Antibody Fv variants against a Nocardioides response regulator

Target, a response regulator transcription factor from Nocardioides (possibly a single domain of it): MDRVRRALVPAAAGGAPAVALVEPLTDRERDVLRLLPSRLTLREIASELFVSQNTLKFHLRVIYRKLGVNGRAEAVETARQLRLLGRG

Starting antibody Fv: VH: QVQLVQSGAEVKKPGSSVKVSCKASGGIFSNLIISWVRQAPGQGLEYLGEVDAKYDTENYNKKFKGRVTITADKSTSTAYMELSSLRSEDTAVYYCARTIDNYPIDLGYFDYWGQGTMVTVSS VL: DVVMTQSPLSLPVTLGQPASISCRSSQSSLEDDDEPDLNWFQQRPGQSPRRLIYKVSNRSSGVPDRFSGSGSGTDFTLKISRVEAEDVGVYYCMQVDPSTITFGQGTKLEIK

Backbone model:
């Protein structure tokens, strides 16, 4: 519970990722991305963010397109490689 | 009561653009995802992209490589799809369809469809 | 890319008889513990598509109970228990998953 809530707090101000995405993530997309490494199901992530599963799937389609990936595991791996998960 | 009403048929020349509107009624527009699907004559359905009116964000089928622009105008409850650099193979009926994005509701995709807009691209 | 394959593509049916349409996905959408978001649409001649079934087996409001959906993994089925004249048209499956939205190629149902 506390770990998930801390992941929803915006990352420290304004830093660009170490490697620039062609199309940057929005704040909402970063919130979703921060929950993807967790053990939460997509349904549980939607519940944590107070969005419908339709909305979550919409965000995931955008995130996966921006990262150039096709699924959750690949998205987490790519986000770590690009240092998008907000841990320094 | 729920309605998606689209703008009328268009005849266009290759290289031009077309903008189709989709006015939603019978619900709360900011709780909708409006998606666009086309159907060439005698062919199947093809997803183009969508806009989430609540977050004013969009996503696109990469096949169209930036030729599609989808927007939403909350003040008129209307979504728009613009297709640029038209080719003869873009001749199709263009549909809008809605999906409810209002937590905790989860009723699946494309529960209502517009009547369609025929776009004909010819020299 | 996900490919949705419908079978058969043409389905002539005697009025009053059952009909069954198969839809197969090239990729399972279950990698993230989600249930398949597989939907069925009917397009009568000259009309817009109409949703029949959402999330595999849920019938949309106003859809007659002779329509049912089933399946799991990559294999899904739409059944019409007793075909009526008004059922003539093209039927499409569609899968929604976190990476894409994909339609099957359609199945044309005709009364013979």

The site centres on a helical stretch of the target from Gln53 to Arg65. It presents polar Asn54 and Thr55, hydrophobic Phe58, Leu60 and Val62, and basic Lys57, Arg61 and Arg65. Beside it lie Leu42 and a loop bearing Phe50, Val51 and Ser52.

Antibody residues are marked HC (heavy chain) or LC (light chain) and numbered sequentially along each chain; unmarked residues belong to the target. Each variant is built on the template, the best design up to that point. All structures and effects come from computation and interface scoring, with no experimental measurement.

1. LC Val96 to Glu, in CDR-L3, leaves the score about level. The valine only grazes Lys57 and Arg61, whereas the glutamate forms salt bridges with both. HC Tyr109, however, loses its hydrogen bond to the Asn54 backbone. That loss and the cost of desolvating a carboxylate may offset the new charge pairing. The starting design remains the template.

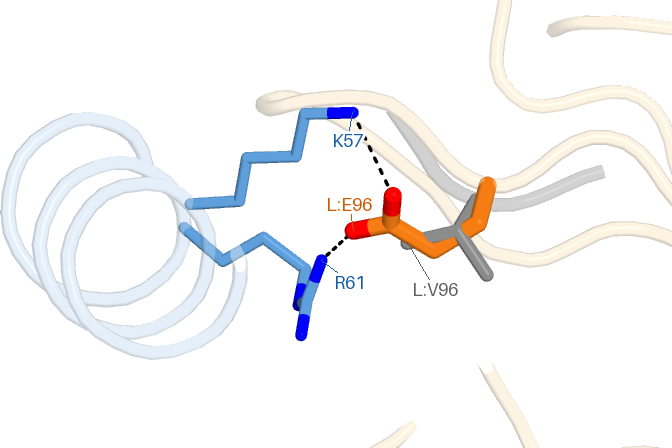
LC Val96 to Glu beside Lys57 and Arg61, with the old side chain in gray, the new one in orange and target residues in blue. The close-ups each come from a single predicted structure, whose polar contacts are dashed; the text follows the consensus of the predictions, so the two can differ.

2. HC Tyr55 to Trp in CDR-H2, with HC Gly108 to Asn in CDR-H3, gives a poorer predicted binder. In the template, the tyrosine rests against Thr55 and His59, and the glycine lies at the edge of Asn54. Both replacements add bulk, but the variant cannot be placed reliably on the target, so contacts offer no explanation. Neither mutation is kept.

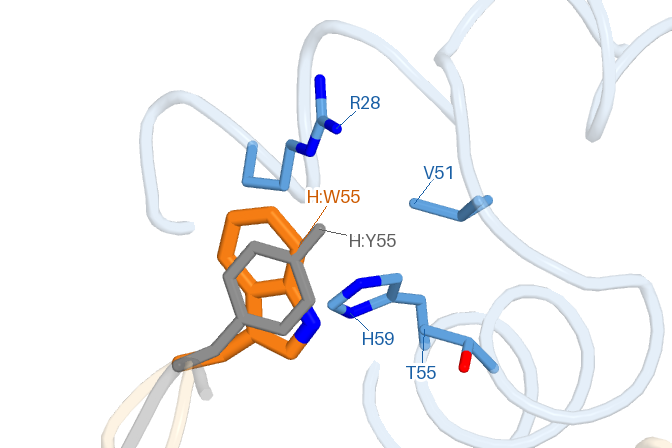
HC Tyr55 to Trp, with Arg28, Val51, Thr55 and His59.

3. LC Asp32 to Ser in CDR-L1, with LC Asp97 to Leu in CDR-L3, is far superior by the score. LC Asp32 skirts Thr41, Leu42 and Arg72, and the serine stays marginal, near Leu42. LC Asp97 scarcely meets Arg61, but the leucine hydrogen-bonds to it through its own backbone. Nearby, LC Asp34 gains a salt bridge with Lys57 and LC Pro98 reaches Leu42. Removing acids from an acid-rich region may let these loops settle more favorably, although neither mutation can be credited alone. This variant becomes the template.

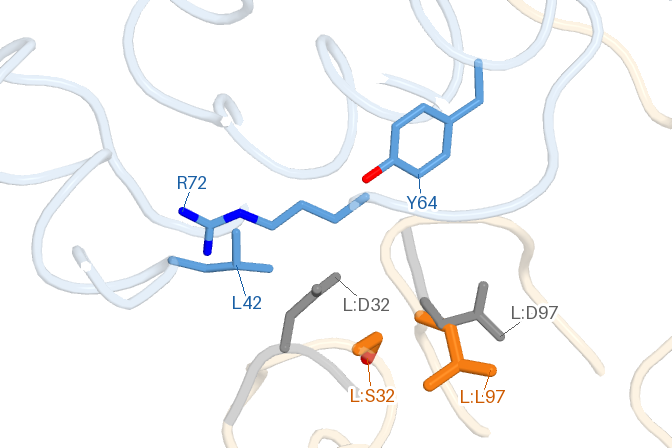
LC Asp32 to Ser and LC Asp97 to Leu, with Leu42, Tyr64 and Arg72.

4. LC Asp34 to Trp in CDR-L1 and LC Pro98 to Tyr in CDR-L3 together make a far poorer predicted binder. The tryptophan spreads over Leu42, Arg43, Gln53, Leu56 and Lys57 but gives up the salt bridge to Lys57. The tyrosine retains the proline's contacts and adds Lys57 and Tyr64, while HC Thr57 leaves Phe58. Broader contact need not mean better fit: these large rings may crowd the same patch. The template is retained.

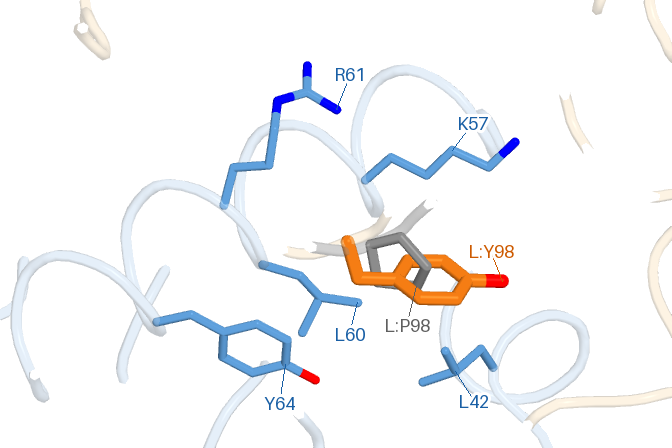
LC Pro98 to Tyr, with Leu42, Lys57, Leu60, Arg61 and Tyr64.

5. HC Asp52 to Phe, in CDR-H2, yields a better predicted binder. The aspartate lies against Phe58; the phenylalanine meets both Phe58 and Thr55, and HC Thr57 now reaches Val62. The gain comes although HC Tyr55 and HC Asp101 leave Thr55 and HC Ile100 loses its backbone hydrogen bond to Asn54. Plausibly, the Phe58 ring is a poor neighbor for a carboxylate. The mutation is carried forward.

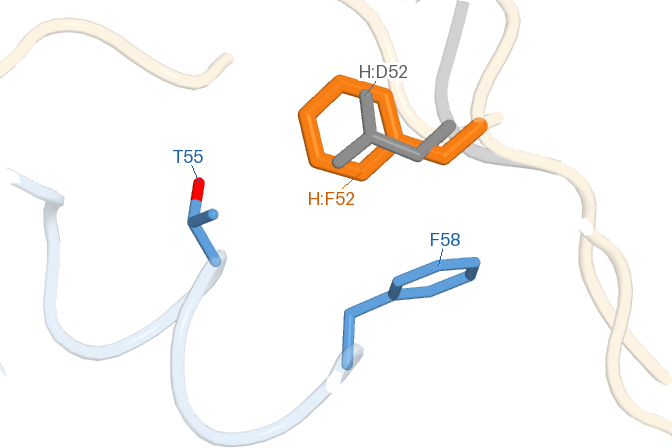
HC Asp52 to Phe, with Thr55 and Phe58.

6. HC Phe52 to Ile is inferior by the score. Isoleucine maintains contact with Phe58 but not with Thr55. Hydrophobicity alone is evidently insufficient, and a side chain branched close to the backbone may fit awkwardly here. Phenylalanine stays.

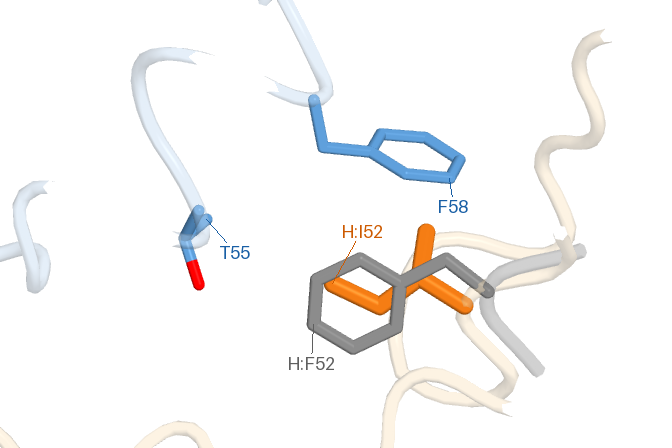
HC Phe52 to Ile, with Thr55 and Phe58.

7. With HC Ile33 to Tyr, in CDR-H1, the variant is a poorer predicted binder. Like the isoleucine, the tyrosine lies against Phe58, and it adds hydrogen bonds to the side chain and backbone of Thr55. HC Asp106 gains a hydrogen bond to Asn54, but HC Thr99 parts from Asn54 and HC Tyr103 from Ser52. The larger residue may buy its polar contacts at the expense of CDR-H3 packing. It is not adopted.

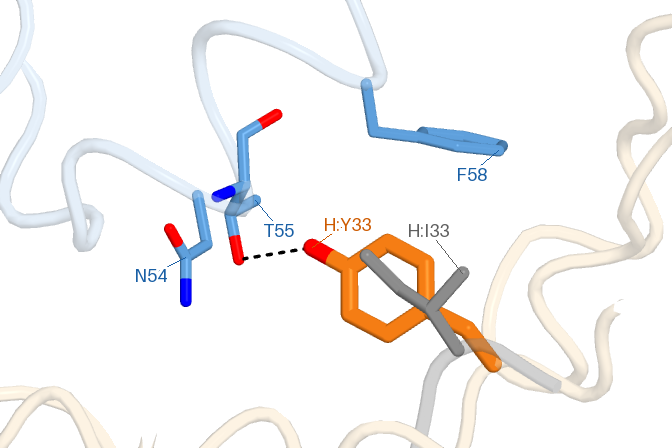
HC Ile33 to Tyr, with Asn54, Thr55 and Phe58.

8. HC Thr57 to Ala in CDR-H2, combined with HC Gly108 to Ser in CDR-H3, is superior by the score. The alanine keeps Phe58 and releases Val62; the serine has no persistent target contact, where the glycine brushed Asn54. Elsewhere, HC Glu58 forms a salt bridge with Arg65, HC Asp106 hydrogen-bonds to Ser52 and HC Tyr55 returns to Thr55. Against this, HC Ile33 leaves Phe58, HC Phe52 leaves Thr55 and HC Asn59 loses its hydrogen bond to Arg65. The benefit appears indirect and cannot be apportioned. Both mutations enter the template.

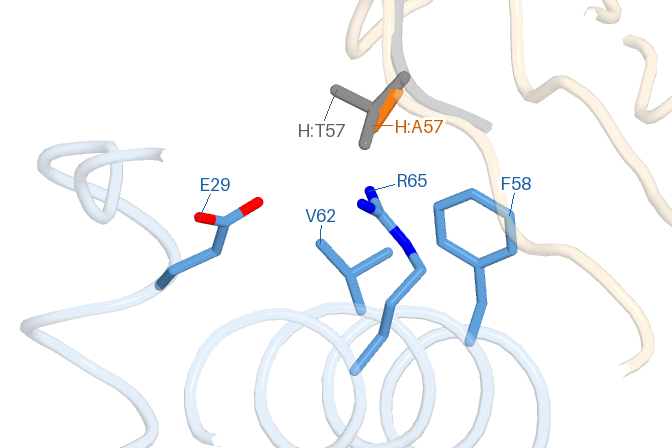
HC Thr57 to Ala, with Glu29, Phe58, Val62 and Arg65.

9. HC Tyr103 to Leu, in CDR-H3, produces a poorer predicted binder. Tyrosine covers Phe50, Val51 and Ser52, while leucine falls short of Phe50. HC Asp106 also disengages from Ser52, and the HC Glu58 salt bridge breaks, although other heavy-chain contacts return. The reach of the aromatic ring probably matters on this target loop. The template keeps tyrosine.

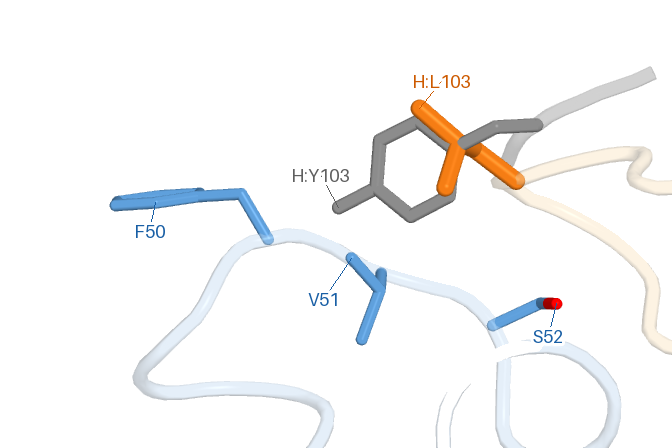
HC Tyr103 to Leu, with Phe50, Val51 and Ser52.

10. LC Pro98 to Asp and LC Ser99 to Thr, both in CDR-L3, score about the same as the template. The proline sits against Leu42, Lys57 and Leu60, whereas the aspartate merely brushes Lys57. Conversely, the threonine packs against Leu60, Arg61 and Tyr64, where the serine was peripheral. LC Glu31 also gains contact with Leu42 and a salt bridge with Arg72. Gains and losses seem to balance, and the template stands.

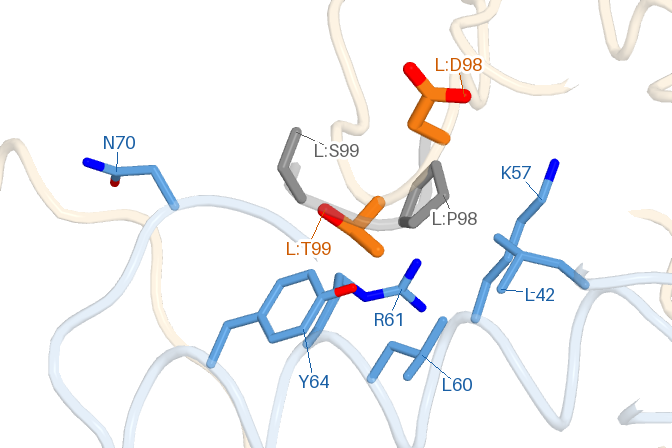
LC Pro98 to Asp and LC Ser99 to Thr, with Leu42, Lys57, Leu60, Arg61, Tyr64 and Asn70.

11. LC Ser99 to Asn is neutral by the score. The serine lies at the fringe of Arg61, Tyr64 and Asn70; the asparagine settles against Tyr64, while HC Asn59 loses its hydrogen bond to the Val62 backbone. The position appears tolerant of modest polar side chains. The mutation is not carried forward.

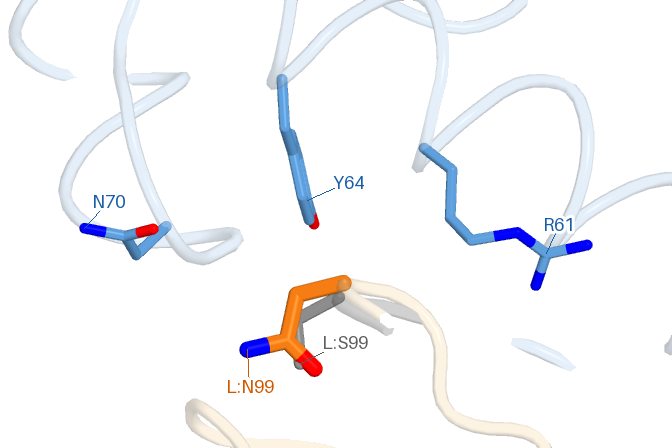
LC Ser99 to Asn, with Arg61, Tyr64 and Asn70.

12. LC Asp34 to Tyr gives a comparable predicted binder. The salt bridge with Lys57 is exchanged for packing against Leu42 and Lys57, apparently an even trade. An aromatic ring is thus acceptable here, though this does not establish which mutation harms variant 4. Aspartate stays.

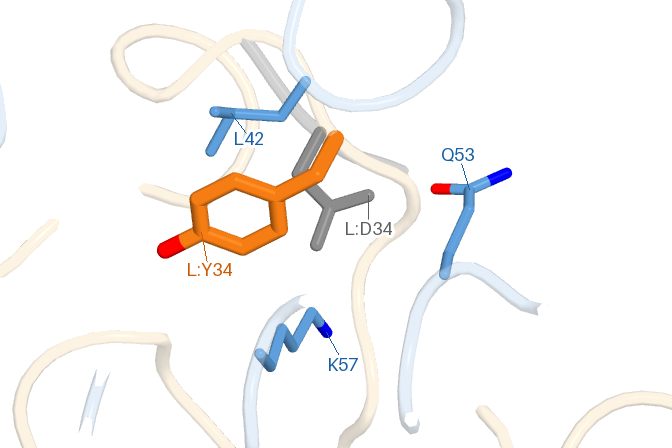
LC Asp34 to Tyr, with Leu42, Gln53 and Lys57.

13. HC Leu107 to Glu with HC Tyr109 to Leu, both in CDR-H3, makes little difference to the score. The glutamate loses the packing and backbone hydrogen bond that HC Leu107 makes with Asn54. The new leucine still touches Asn54 but lacks the tyrosine's hydrogen bond to Arg61. Among other shifts, the HC Glu58 salt bridge opens, while HC Ile33 regains Phe58 and HC Thr99 regains Asn54. The contacts do not clearly explain why the losses cost so little. The template is unchanged.

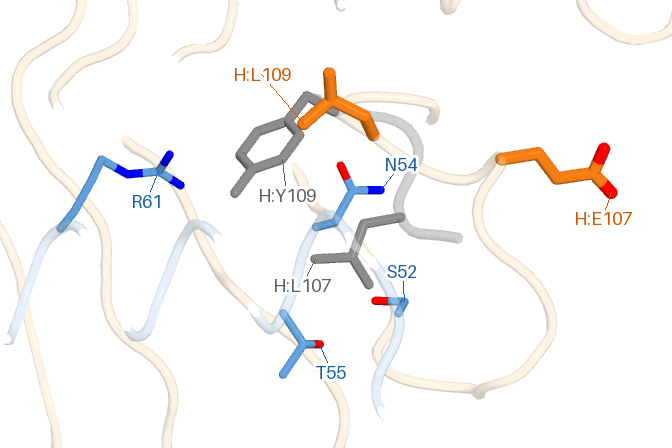
HC Leu107 to Glu and HC Tyr109 to Leu, with Ser52, Asn54, Thr55 and Arg61.

14. Pairing HC Tyr103 to Leu with LC Thr100 to Phe, in CDR-L3, is inferior by the score. The leucine again misses Phe50, and the phenylalanine, like the threonine, only skims Arg61. The HC Glu58 salt bridge is again lost, and HC Leu107 leaves Asn54. Given variant 9, the heavy-chain mutation probably suffices to explain the decline. Neither is kept.

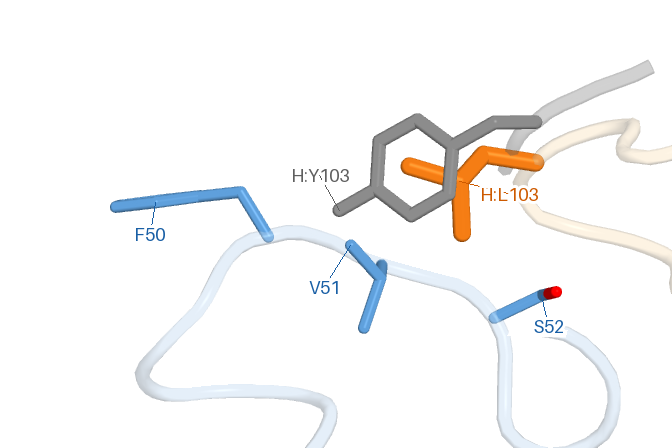
HC Tyr103 to Leu, beside Phe50, Val51 and Ser52.

15. HC Phe52 to Ala is about equivalent by the score. Alanine still touches Phe58, HC Ile33 and HC Tyr55 close onto that ring, and HC Asp101 hydrogen-bonds to Thr55. Neighbors apparently compensate for the missing bulk. The gain in variant 5 may therefore owe more to removing aspartate than to adding a ring, and the isoleucine penalty more to shape than to size, although the templates differ. Phenylalanine is retained.

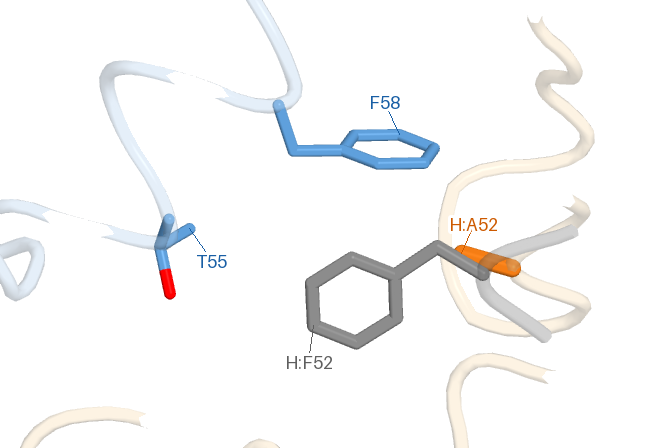
HC Phe52 to Ala, with Thr55 and Phe58.

16. LC Thr100 to Ser leaves predicted binding essentially unaltered. Both residues make only glancing contact with Arg61, so the threonine methyl group seems to contribute little. The template stands.

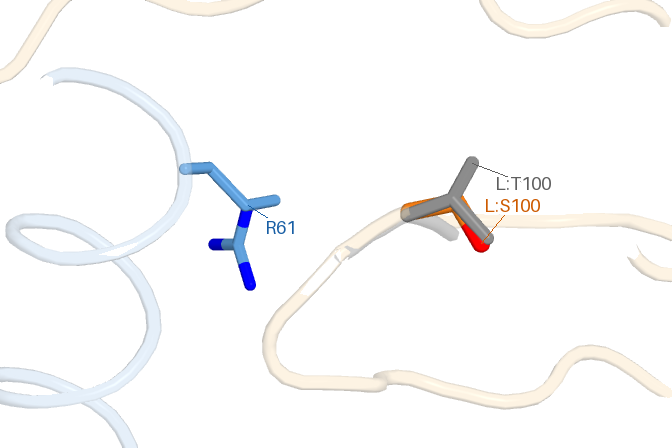
LC Thr100 to Ser, with Arg61.

The best design overall is variant 8: VH: QVQLVQSGAEVKKPGSSVKVSCKASGGIFSNLIISWVRQAPGQGLEYLGEVFAKYDAENYNKKFKGRVTITADKSTSTAYMELSSLRSEDTAVYYCARTIDNYPIDLSYFDYWGQGTMVTVSS VL: DVVMTQSPLSLPVTLGQPASISCRSSQSSLESDDEPDLNWFQQRPGQSPRRLIYKVSNRSSGVPDRFSGSGSGTDFTLKISRVEAEDVGVYYCMQVLPSTITFGQGTKLEIK

It carries LC Asp32 to Ser, LC Asp97 to Leu, HC Asp52 to Phe, HC Thr57 to Ala and HC Gly108 to Ser. It is a far better predicted binder than the start, and its interface is modelled with confidence.

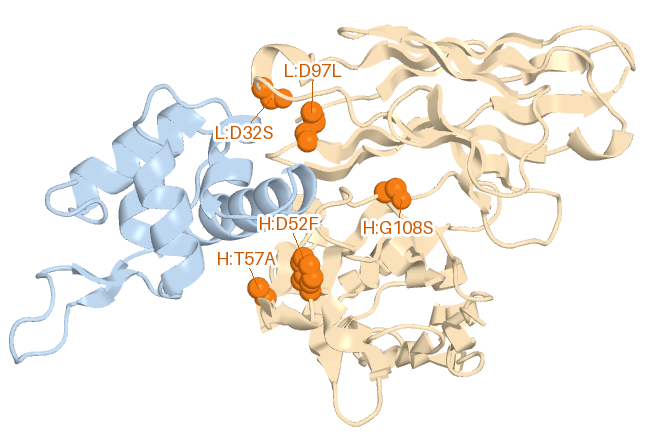
The final complex, with the target in pale blue, the antibody in pale orange and side chains that differ from the start as orange spheres.

Around Phe58, the predictions favor phenylalanine or alanine at HC position 52, and alanine at HC position 57 in company with HC Ser108. On the Phe50 to Ser52 loop they favor the aromatic reach of HC Tyr103, with HC Asp106 hydrogen-bonding alongside. The target's basic residues are met by specifically placed acids: HC Glu50 at Arg61, HC Glu58 at Arg65, LC Asp33 at Arg72 and LC Asp34 at Lys57, where tyrosine serves about equally well. More negative charge is not better in itself. An extra acid at LC position 96 brings no advantage, and the largest gain comes with neutral LC Ser32 and LC Leu97 together.

The predictions disfavor aspartate or isoleucine at HC position 52, tyrosine at HC position 33 and leucine at HC position 103. They also argue against combining HC Trp55 with HC Asn108 and, most strongly, against placing large aromatic residues at both LC positions 34 and 98.